# Reshaping a nanobody against a Chloroflexota protein

The target was a pyridoxamine 5'-phosphate oxidase N-terminal domain-containing protein from an unclassified Chloroflexota bacterium. The site spanned a helix and nearby strands and loops, rich in charged side chains.

Target sequence, possibly a single domain: MATLTPEQRKLFEDKNLVTVASLGKDGTPRSTAIWVDIDGDDILLNGPMTRAWMQNLKRNPKVALSIYDNKQIYNQVRVLGEVVDITSEGGEAHIDKLSQKYNGRDYPDHRPNEPRHIARVKITKVV

Starting nanobody: EVQLVESGGGVVQPGGSLRLSCVASRITIENYEMAWYRQTPGNQRDWLATIDEGDAQIYADSVKGRFTVSRDNAKNTVYLQMNSLRPEDTALYYCRDLDFDYWGQGTLVTVSS

Co-folded model of the target and the binder:
Amino acid sequence: MATLTPEQRKLFEDKNLVTVASLGKDGTPRSTAIWVDIDGDDILLNGPMTRAWMQNLKRNPKVALSIYDNKQIYNQVRVLGEVVDITSEGGEAHIDKLSQKYNGRDYPDHRPNEPRHIARVKITKVV
Amino acid sequence: EVQLVESGGGVVQPGGSLRLSCVASRITIENYEMAWYRQTPGNQRDWLATIDEGDAQIYADSVKGRFTVSRDNAKNTVYLQMNSLRPEDTALYYCRDLDFDYWGQGTLVTVSS
């Protein structure tokens, strides 16, 4: 069970983008820069299941995350993790929370038949 | 100003095939996830297929095995090959850029019976 230092945790709490590395069906690595936050020791990612990176994580829960402070680019952390849950429960409220953090307003584009999902990542190693 | 323009819709008999095209301008589709949606009157747009920047394809269960998404990066065009068409496939079909949330204006497909 790996734990972030307070300084590393702050990278996820502030409005920095995380790069999510996932594996495609053929083993091809993919990376996608997205919004992020943290809940206790777990990293939360948000996306609809129509996105390839979400489907990749559903199929193979092994994930790598990289994040750096956009004001101090060498202040960074990389983590290895495992997606332990993907749920639409609370997904709309969560994307609103993320939208408030990054843009100062609720997320403008809720789609009931394309619900937002939360991918909960347990950190396995801090690199 | 980014534009996505769908074409290739029309009237077809059940069991028939159509190929839809989505030509993009002022955006390079090679770099982005692109998707197809459809809409029937009174309903929200339904997702059908996604093609990512590495050509991985994802389909909704309702069209898996019948529809194929593809692209031609040289023509900056995304395609939807629709086979074994059914009356319930009658809809307005849209192309979408999932990264920047641009939409086309749609092309109508009617499967008559």

Nanobody residues are numbered sequentially, not by an antibody scheme. All structures and binding effects were model predictions, and experiments might disagree. Each round made one change to the best design so far, and only improvements were kept.

## Round 1: Isoleucine in place of Thr28

This round examined isoleucine in place of Thr28, a CDR1 residue with no lasting target contact. Predicted binding was greatly enhanced, and the change was kept.

Isoleucine made no lasting contact either, but the binder's Glu33 gained a hydrogen bond to the backbone of target Trp53. The benefit may have come indirectly, through the shape of CDR1.

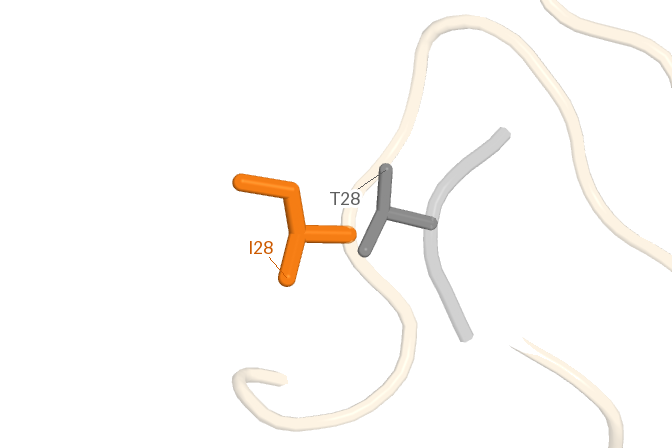
Isoleucine (orange) in place of Thr28 (gray), with target residues, blue in other close-ups, too distant to appear. Only one of the repeated predictions is pictured each time, with dashes for its possible hydrogen bonds; a bond that most other predictions lack is treated as absent in the text.

## Round 2: Aspartate in place of Leu98

Leu98, in CDR3, lay against target Arg51 and hydrogen-bonded to it through its backbone. With aspartate introduced, we saw far looser predicted binding.

The binder could no longer be placed reliably on the target. Although aspartate can pair with arginine, losing leucine's nonpolar surface may have mattered more.

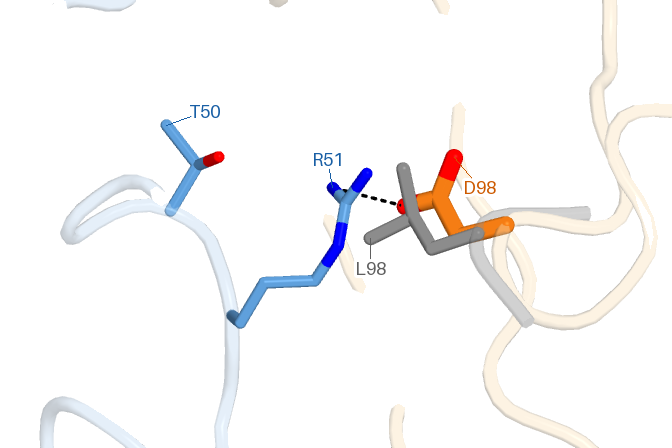
Aspartate in place of Leu98, with target Thr50 and Arg51.

## Round 3: Aspartate in place of Glu53

Glu53, in CDR2, rested against target Arg30. With aspartate there, binding was expected to be much poorer.

That contact disappeared, as did the bond from binder Glu33 to target Trp53. Aspartate has the same charge but is one carbon shorter, so reach probably mattered.

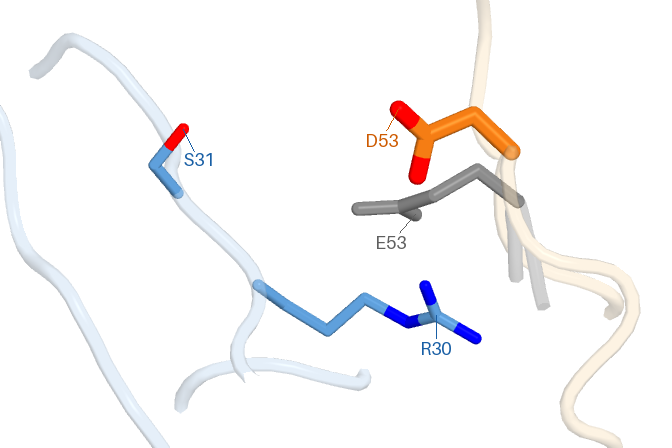
Aspartate in place of Glu53, with target Arg30 and Ser31.

## Round 4: Tyrosine in place of Leu98

Tyrosine in place of Leu98, the binder residue lying against target Arg51, yielded a design predicted to grip about as firmly as the best so far. Leucine stayed.

Tyrosine touched target Thr50 and Arg51 and hydrogen-bonded to that threonine, but lost the backbone bond to Arg51. The gains and loss plausibly cancelled.

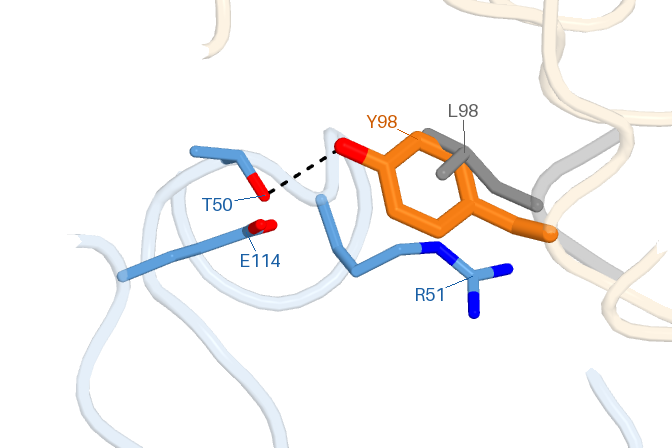
Tyrosine in place of Leu98, with target Thr50, Arg51 and Glu114.

## Round 5: Glutamate in place of Asp101

Asp101, in CDR3, sat near the target's similarly charged Asp109. The binder with glutamate there was predicted to underperform the best design so far.

Still near Asp109, glutamate formed a salt bridge with target Arg51 and a hydrogen bond with target Tyr107. However, Arg51 lost its salt bridges to binder Glu33 and Asp99 and its bond to the binder's Leu98 backbone. The longer acid apparently drew it away from better partners.

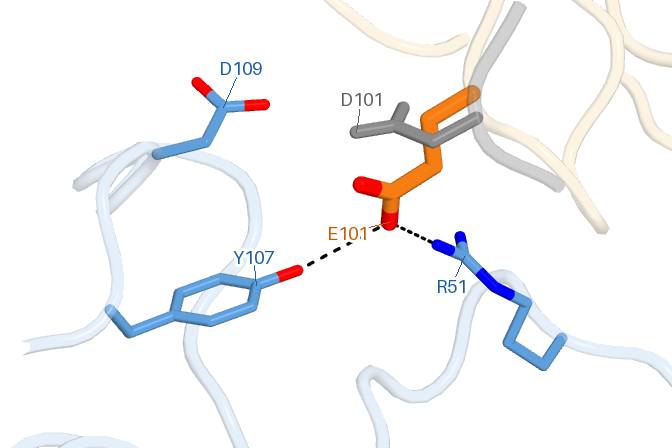
Glutamate in place of Asp101, with target Arg51, Tyr107 and Asp109.

## Round 6: Asparagine in place of Gly54

Here asparagine replaced Gly54, a CDR2 residue that only grazed target Arg30. Predicted binding was sharply diminished.

Asparagine brushed target Thr28 and Pro29. Binder Glu53 traded its packing against Arg30 for a salt bridge, and binder Glu33 lost its bond to target Trp53. Adding a side chain may have distorted the loop.

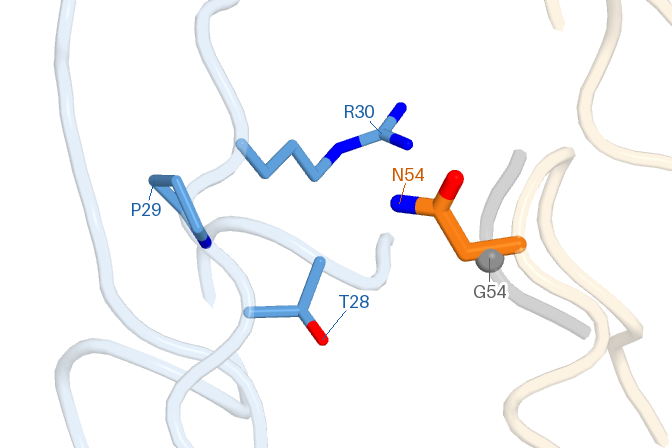
Asparagine in place of Gly54, with target Thr28, Pro29 and Arg30.

## Round 7: Methionine in place of Leu98

When methionine replaced the binder's Leu98, beside target Arg51, we saw tighter predicted binding. The change was kept.

Methionine preserved both the packing and the backbone bond with Arg51 while also reaching target Thr50. The backbone of binder Arg45 gained a hydrogen bond to target Asn113. A flexible nonpolar chain seemingly added contact without the sacrifice tyrosine required.

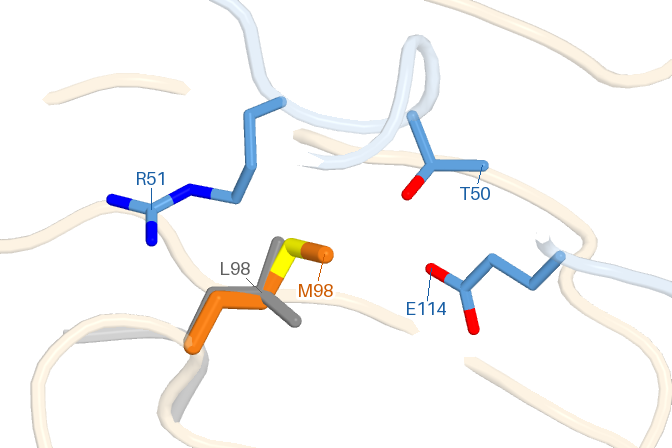
Methionine in place of Leu98, with target Thr50, Arg51 and Glu114.

## Round 8: Glutamine in place of Gly54

The binder's Gly54 still just skimmed target Arg30. With glutamine there, binding was expected to be far poorer.

Glutamine lay against Arg30 and hydrogen-bonded to it, but binder Glu53 lost its packing there, and binder Glu33 its bond to target Trp53. As with asparagine, disturbing existing contacts probably outweighed any gain.

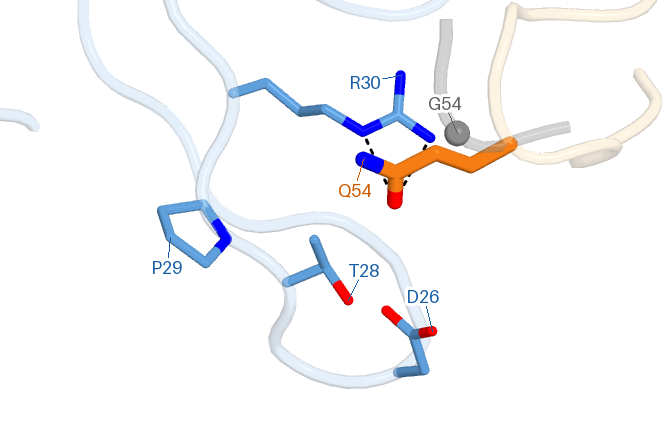
Glutamine in place of Gly54, with target Asp26, Thr28, Pro29 and Arg30.

## Round 9: Isoleucine in place of Thr50

The binder's Thr50, in CDR2, hydrogen-bonded to the backbone of the target's own Thr50. Isoleucine yielded a binder predicted to grip much less firmly.

Lacking a hydroxyl, it could only lean on that threonine. Other contacts shifted: binder Trp47 and Glu53 gained interactions, but binder Asp52 lost its salt bridge to target Arg30, and the bonds gained in rounds 1 and 7 vanished. The hydroxyl may have kept the interface aligned.

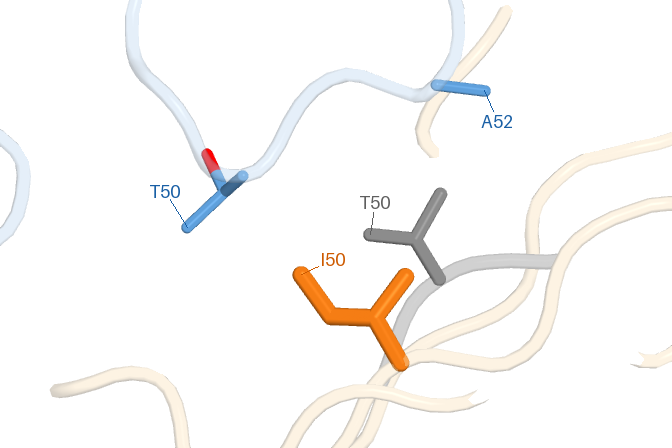
Isoleucine in place of binder Thr50, with target Thr50 and Ala52.

## Round 10: Isoleucine in place of Asp52

Asp52, in CDR2, formed a salt bridge with target Arg30 and touched target Ala52. The binder with isoleucine there fell far behind the best design so far in predicted binding.

Isoleucine retained only the Ala52 contact. Binder Glu33 and Thr50 each lost a hydrogen bond, and binder Ile58 came away from Ala52, suggesting that the charge pair had also steadied its surroundings.

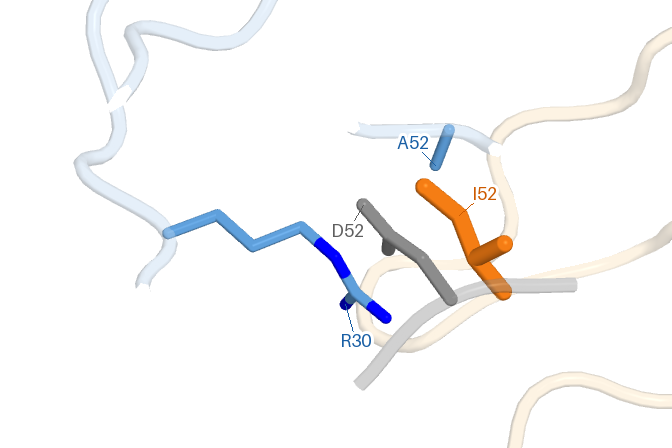
Isoleucine in place of Asp52, with target Arg30 and Ala52.

## Round 11: Lysine in place of Gly54

Next came lysine in place of the binder's Gly54, at the edge of target Arg30. Predicted binding was greatly diminished.

No reliable bound arrangement emerged, so contacts could not explain the result. A positive charge near arginine may have compounded the cost of losing glycine.

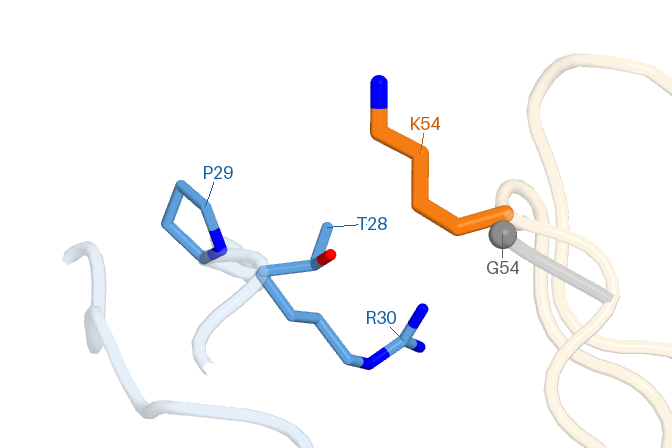
Lysine in place of Gly54, with target Thr28, Pro29 and Arg30.

## Round 12: Valine in place of Thr50

Valine replaced the binder's Thr50, which hydrogen-bonded to the target backbone. We saw much looser predicted binding.

Valine touched target Thr50 without that bond. New polar contacts formed with target Arg30, His110 and Asn113, but the bonds from rounds 1 and 7 again disappeared. Because valine is close to threonine in shape, the missing hydroxyl was a likelier cause than bulk.

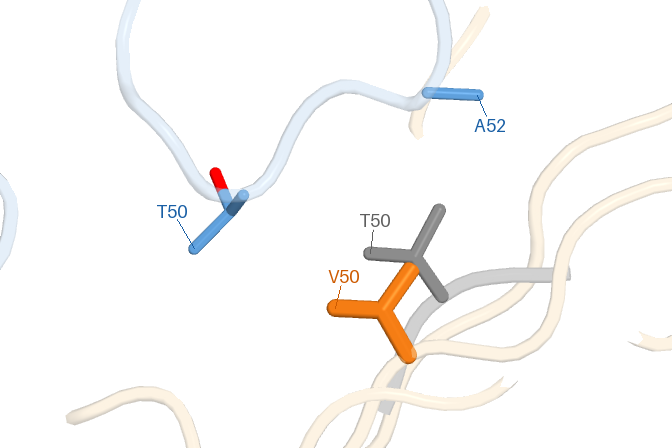
Valine in place of binder Thr50, with target Thr50 and Ala52.

## Round 13: Serine in place of Arg96

Arg96, in CDR3, formed a salt bridge with target Glu114 while sitting near the target's positive Arg111. With serine there, binding was expected to be far poorer.

Serine made no lasting contact. Binder Tyr37 gained a hydrogen bond to Arg111, while binder Arg45 lost its bond to target Asn113. The salt bridge was probably worth more than any relief from repulsion.

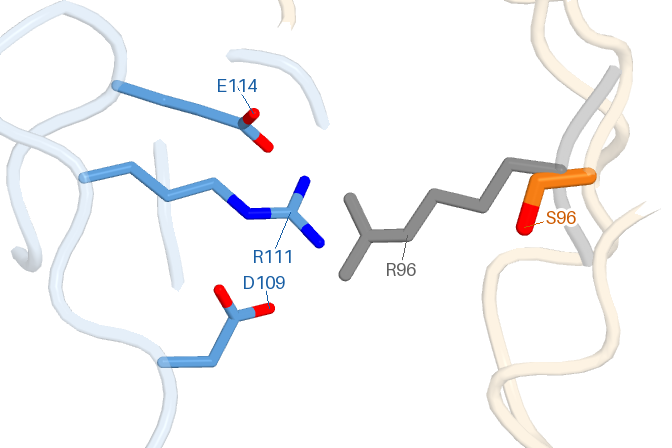
Serine in place of Arg96, with target Asp109, Arg111 and Glu114.

## Round 14: Aspartate in place of Ala56

Ala56, in CDR2, made only glancing contact with target Arg30. Aspartate yielded a binder predicted to grip more firmly, and the change was kept.

It formed a salt bridge with Arg30, settled against target Lys25 and hydrogen-bonded to that lysine's backbone. The backbone of binder Gln57 also bonded to Lys25. A short acid appeared to suit this positive patch without displacing existing partners.

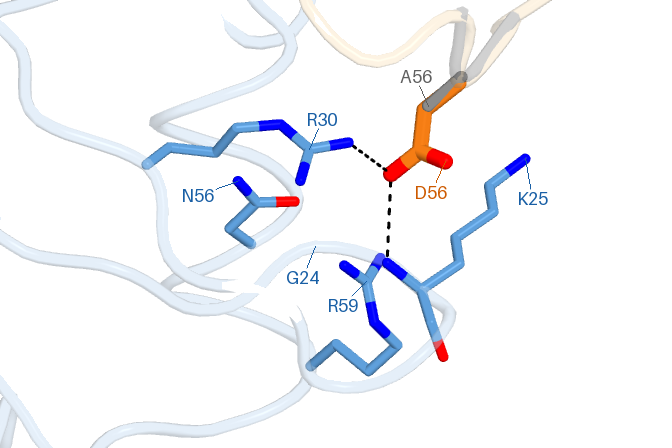
Aspartate in place of Ala56, with target Gly24, Lys25, Arg30, Asn56 and Arg59.

## Round 15: Aspartate in place of Gly54

Gly54 lightly touched target Arg30. The binder with aspartate in its place was predicted to underperform the best design so far by a wide margin.

The new acid paired with Arg30 but sat near the target's negative Asp26. Binder Asp56 lost its salt bridge and hydrogen bond, and binder Glu33 its bond to target Trp53. With neutral, positive and negative replacements all faring poorly, the loop probably needed glycine's small size or backbone freedom.

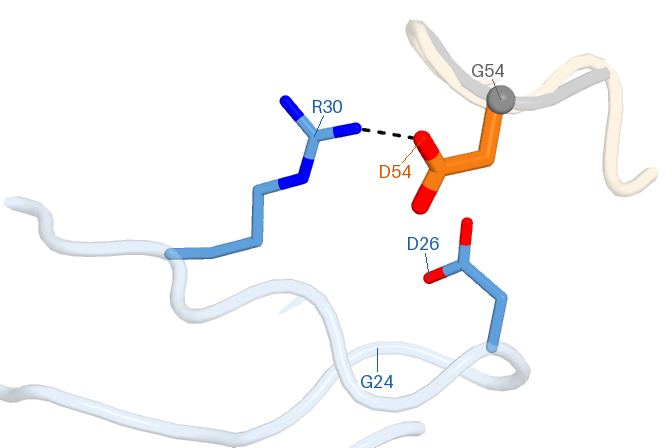
Aspartate in place of Gly54, with the old binder overlaid on the new pose beside target Gly24, Asp26 and Arg30.

## Round 16: Aspartate in place of Ile58

This round examined aspartate in place of Ile58, a CDR2 residue nestled against Ala52 and Gln55 of the target helix. Predicted binding was diminished.

Aspartate formed a salt bridge with target Lys25, and binder Asp101 gained one with target Arg111. These apparently could not repay the lost helix packing and the hydrogen bonds lost by binder Glu33 and Thr50.

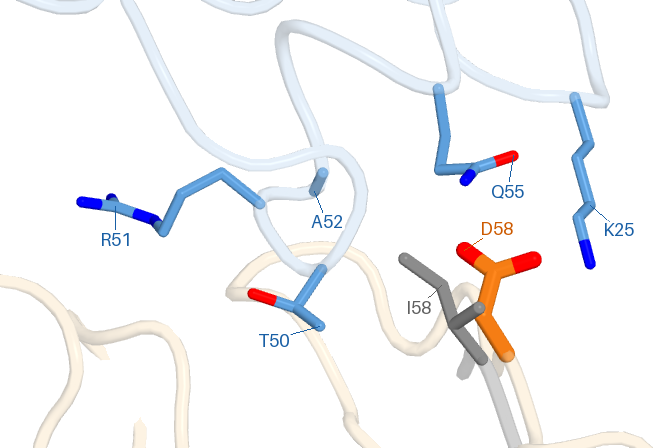
Aspartate in place of Ile58, with target Lys25, Thr50, Arg51, Ala52 and Gln55.

## Round 17: Leucine in place of Asn31

Asn31, in CDR1, had no persistent target contact. With leucine introduced, predicted binding held roughly steady, so asparagine stayed.

Leucine did not engage the target either, which probably explained the indifference.

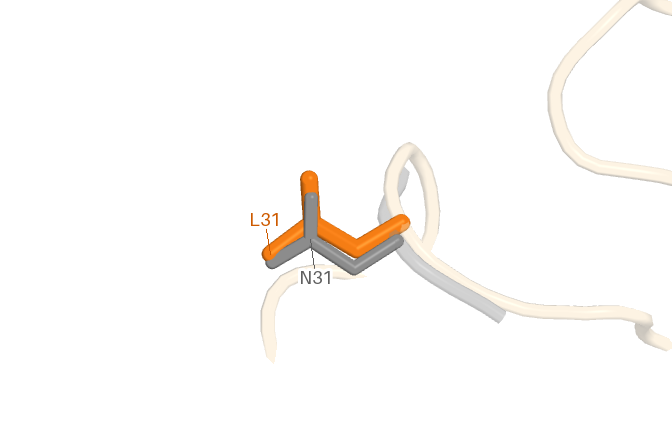
Leucine in place of Asn31, with no target residue near enough to show.

## What the predictions favored

The best design overall: EVQLVESGGGVVQPGGSLRLSCVASRIIIENYEMAWYRQTPGNQRDWLATIDEGDDQIYADSVKGRFTVSRDNAKNTVYLQMNSLRPEDTALYYCRDMDFDYWGQGTLVTVSS

It carried isoleucine in place of Thr28, aspartate in place of Ala56 and methionine in place of Leu98. Its interface was confidently modelled, and its predicted binding was far better than at the start.

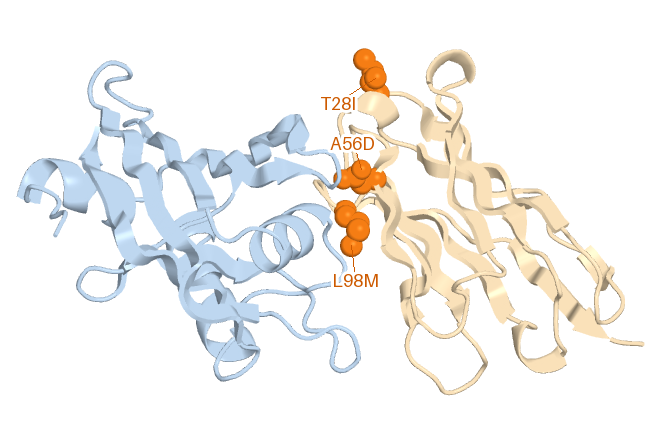
The final complex, with the target pale blue, the binder pale orange and the changed side chains as orange spheres.

The predictions favored well-placed binder acids facing the target's positive residues: Glu33 and Asp99 at Arg51, and Asp52, Glu53 and Asp56 around Arg30. In return, binder Arg96 paired with target Asp109 and Glu114, on a loop also held by framework residues. Along the target helix and just before it, the preferred binder groups were a hydroxyl at 50 and nonpolar chains at 58 and 98, with methionine the best tried at 98. Isoleucine at 28 seemed to help indirectly.

The changes to avoid in the binder were adding a side chain at 54, removing the hydroxyl at 50 or the charge at 52 or 96, shortening Glu53, lengthening Asp101, and putting aspartate at 58 or 98. A new salt bridge improved predicted binding only when the existing contacts survived.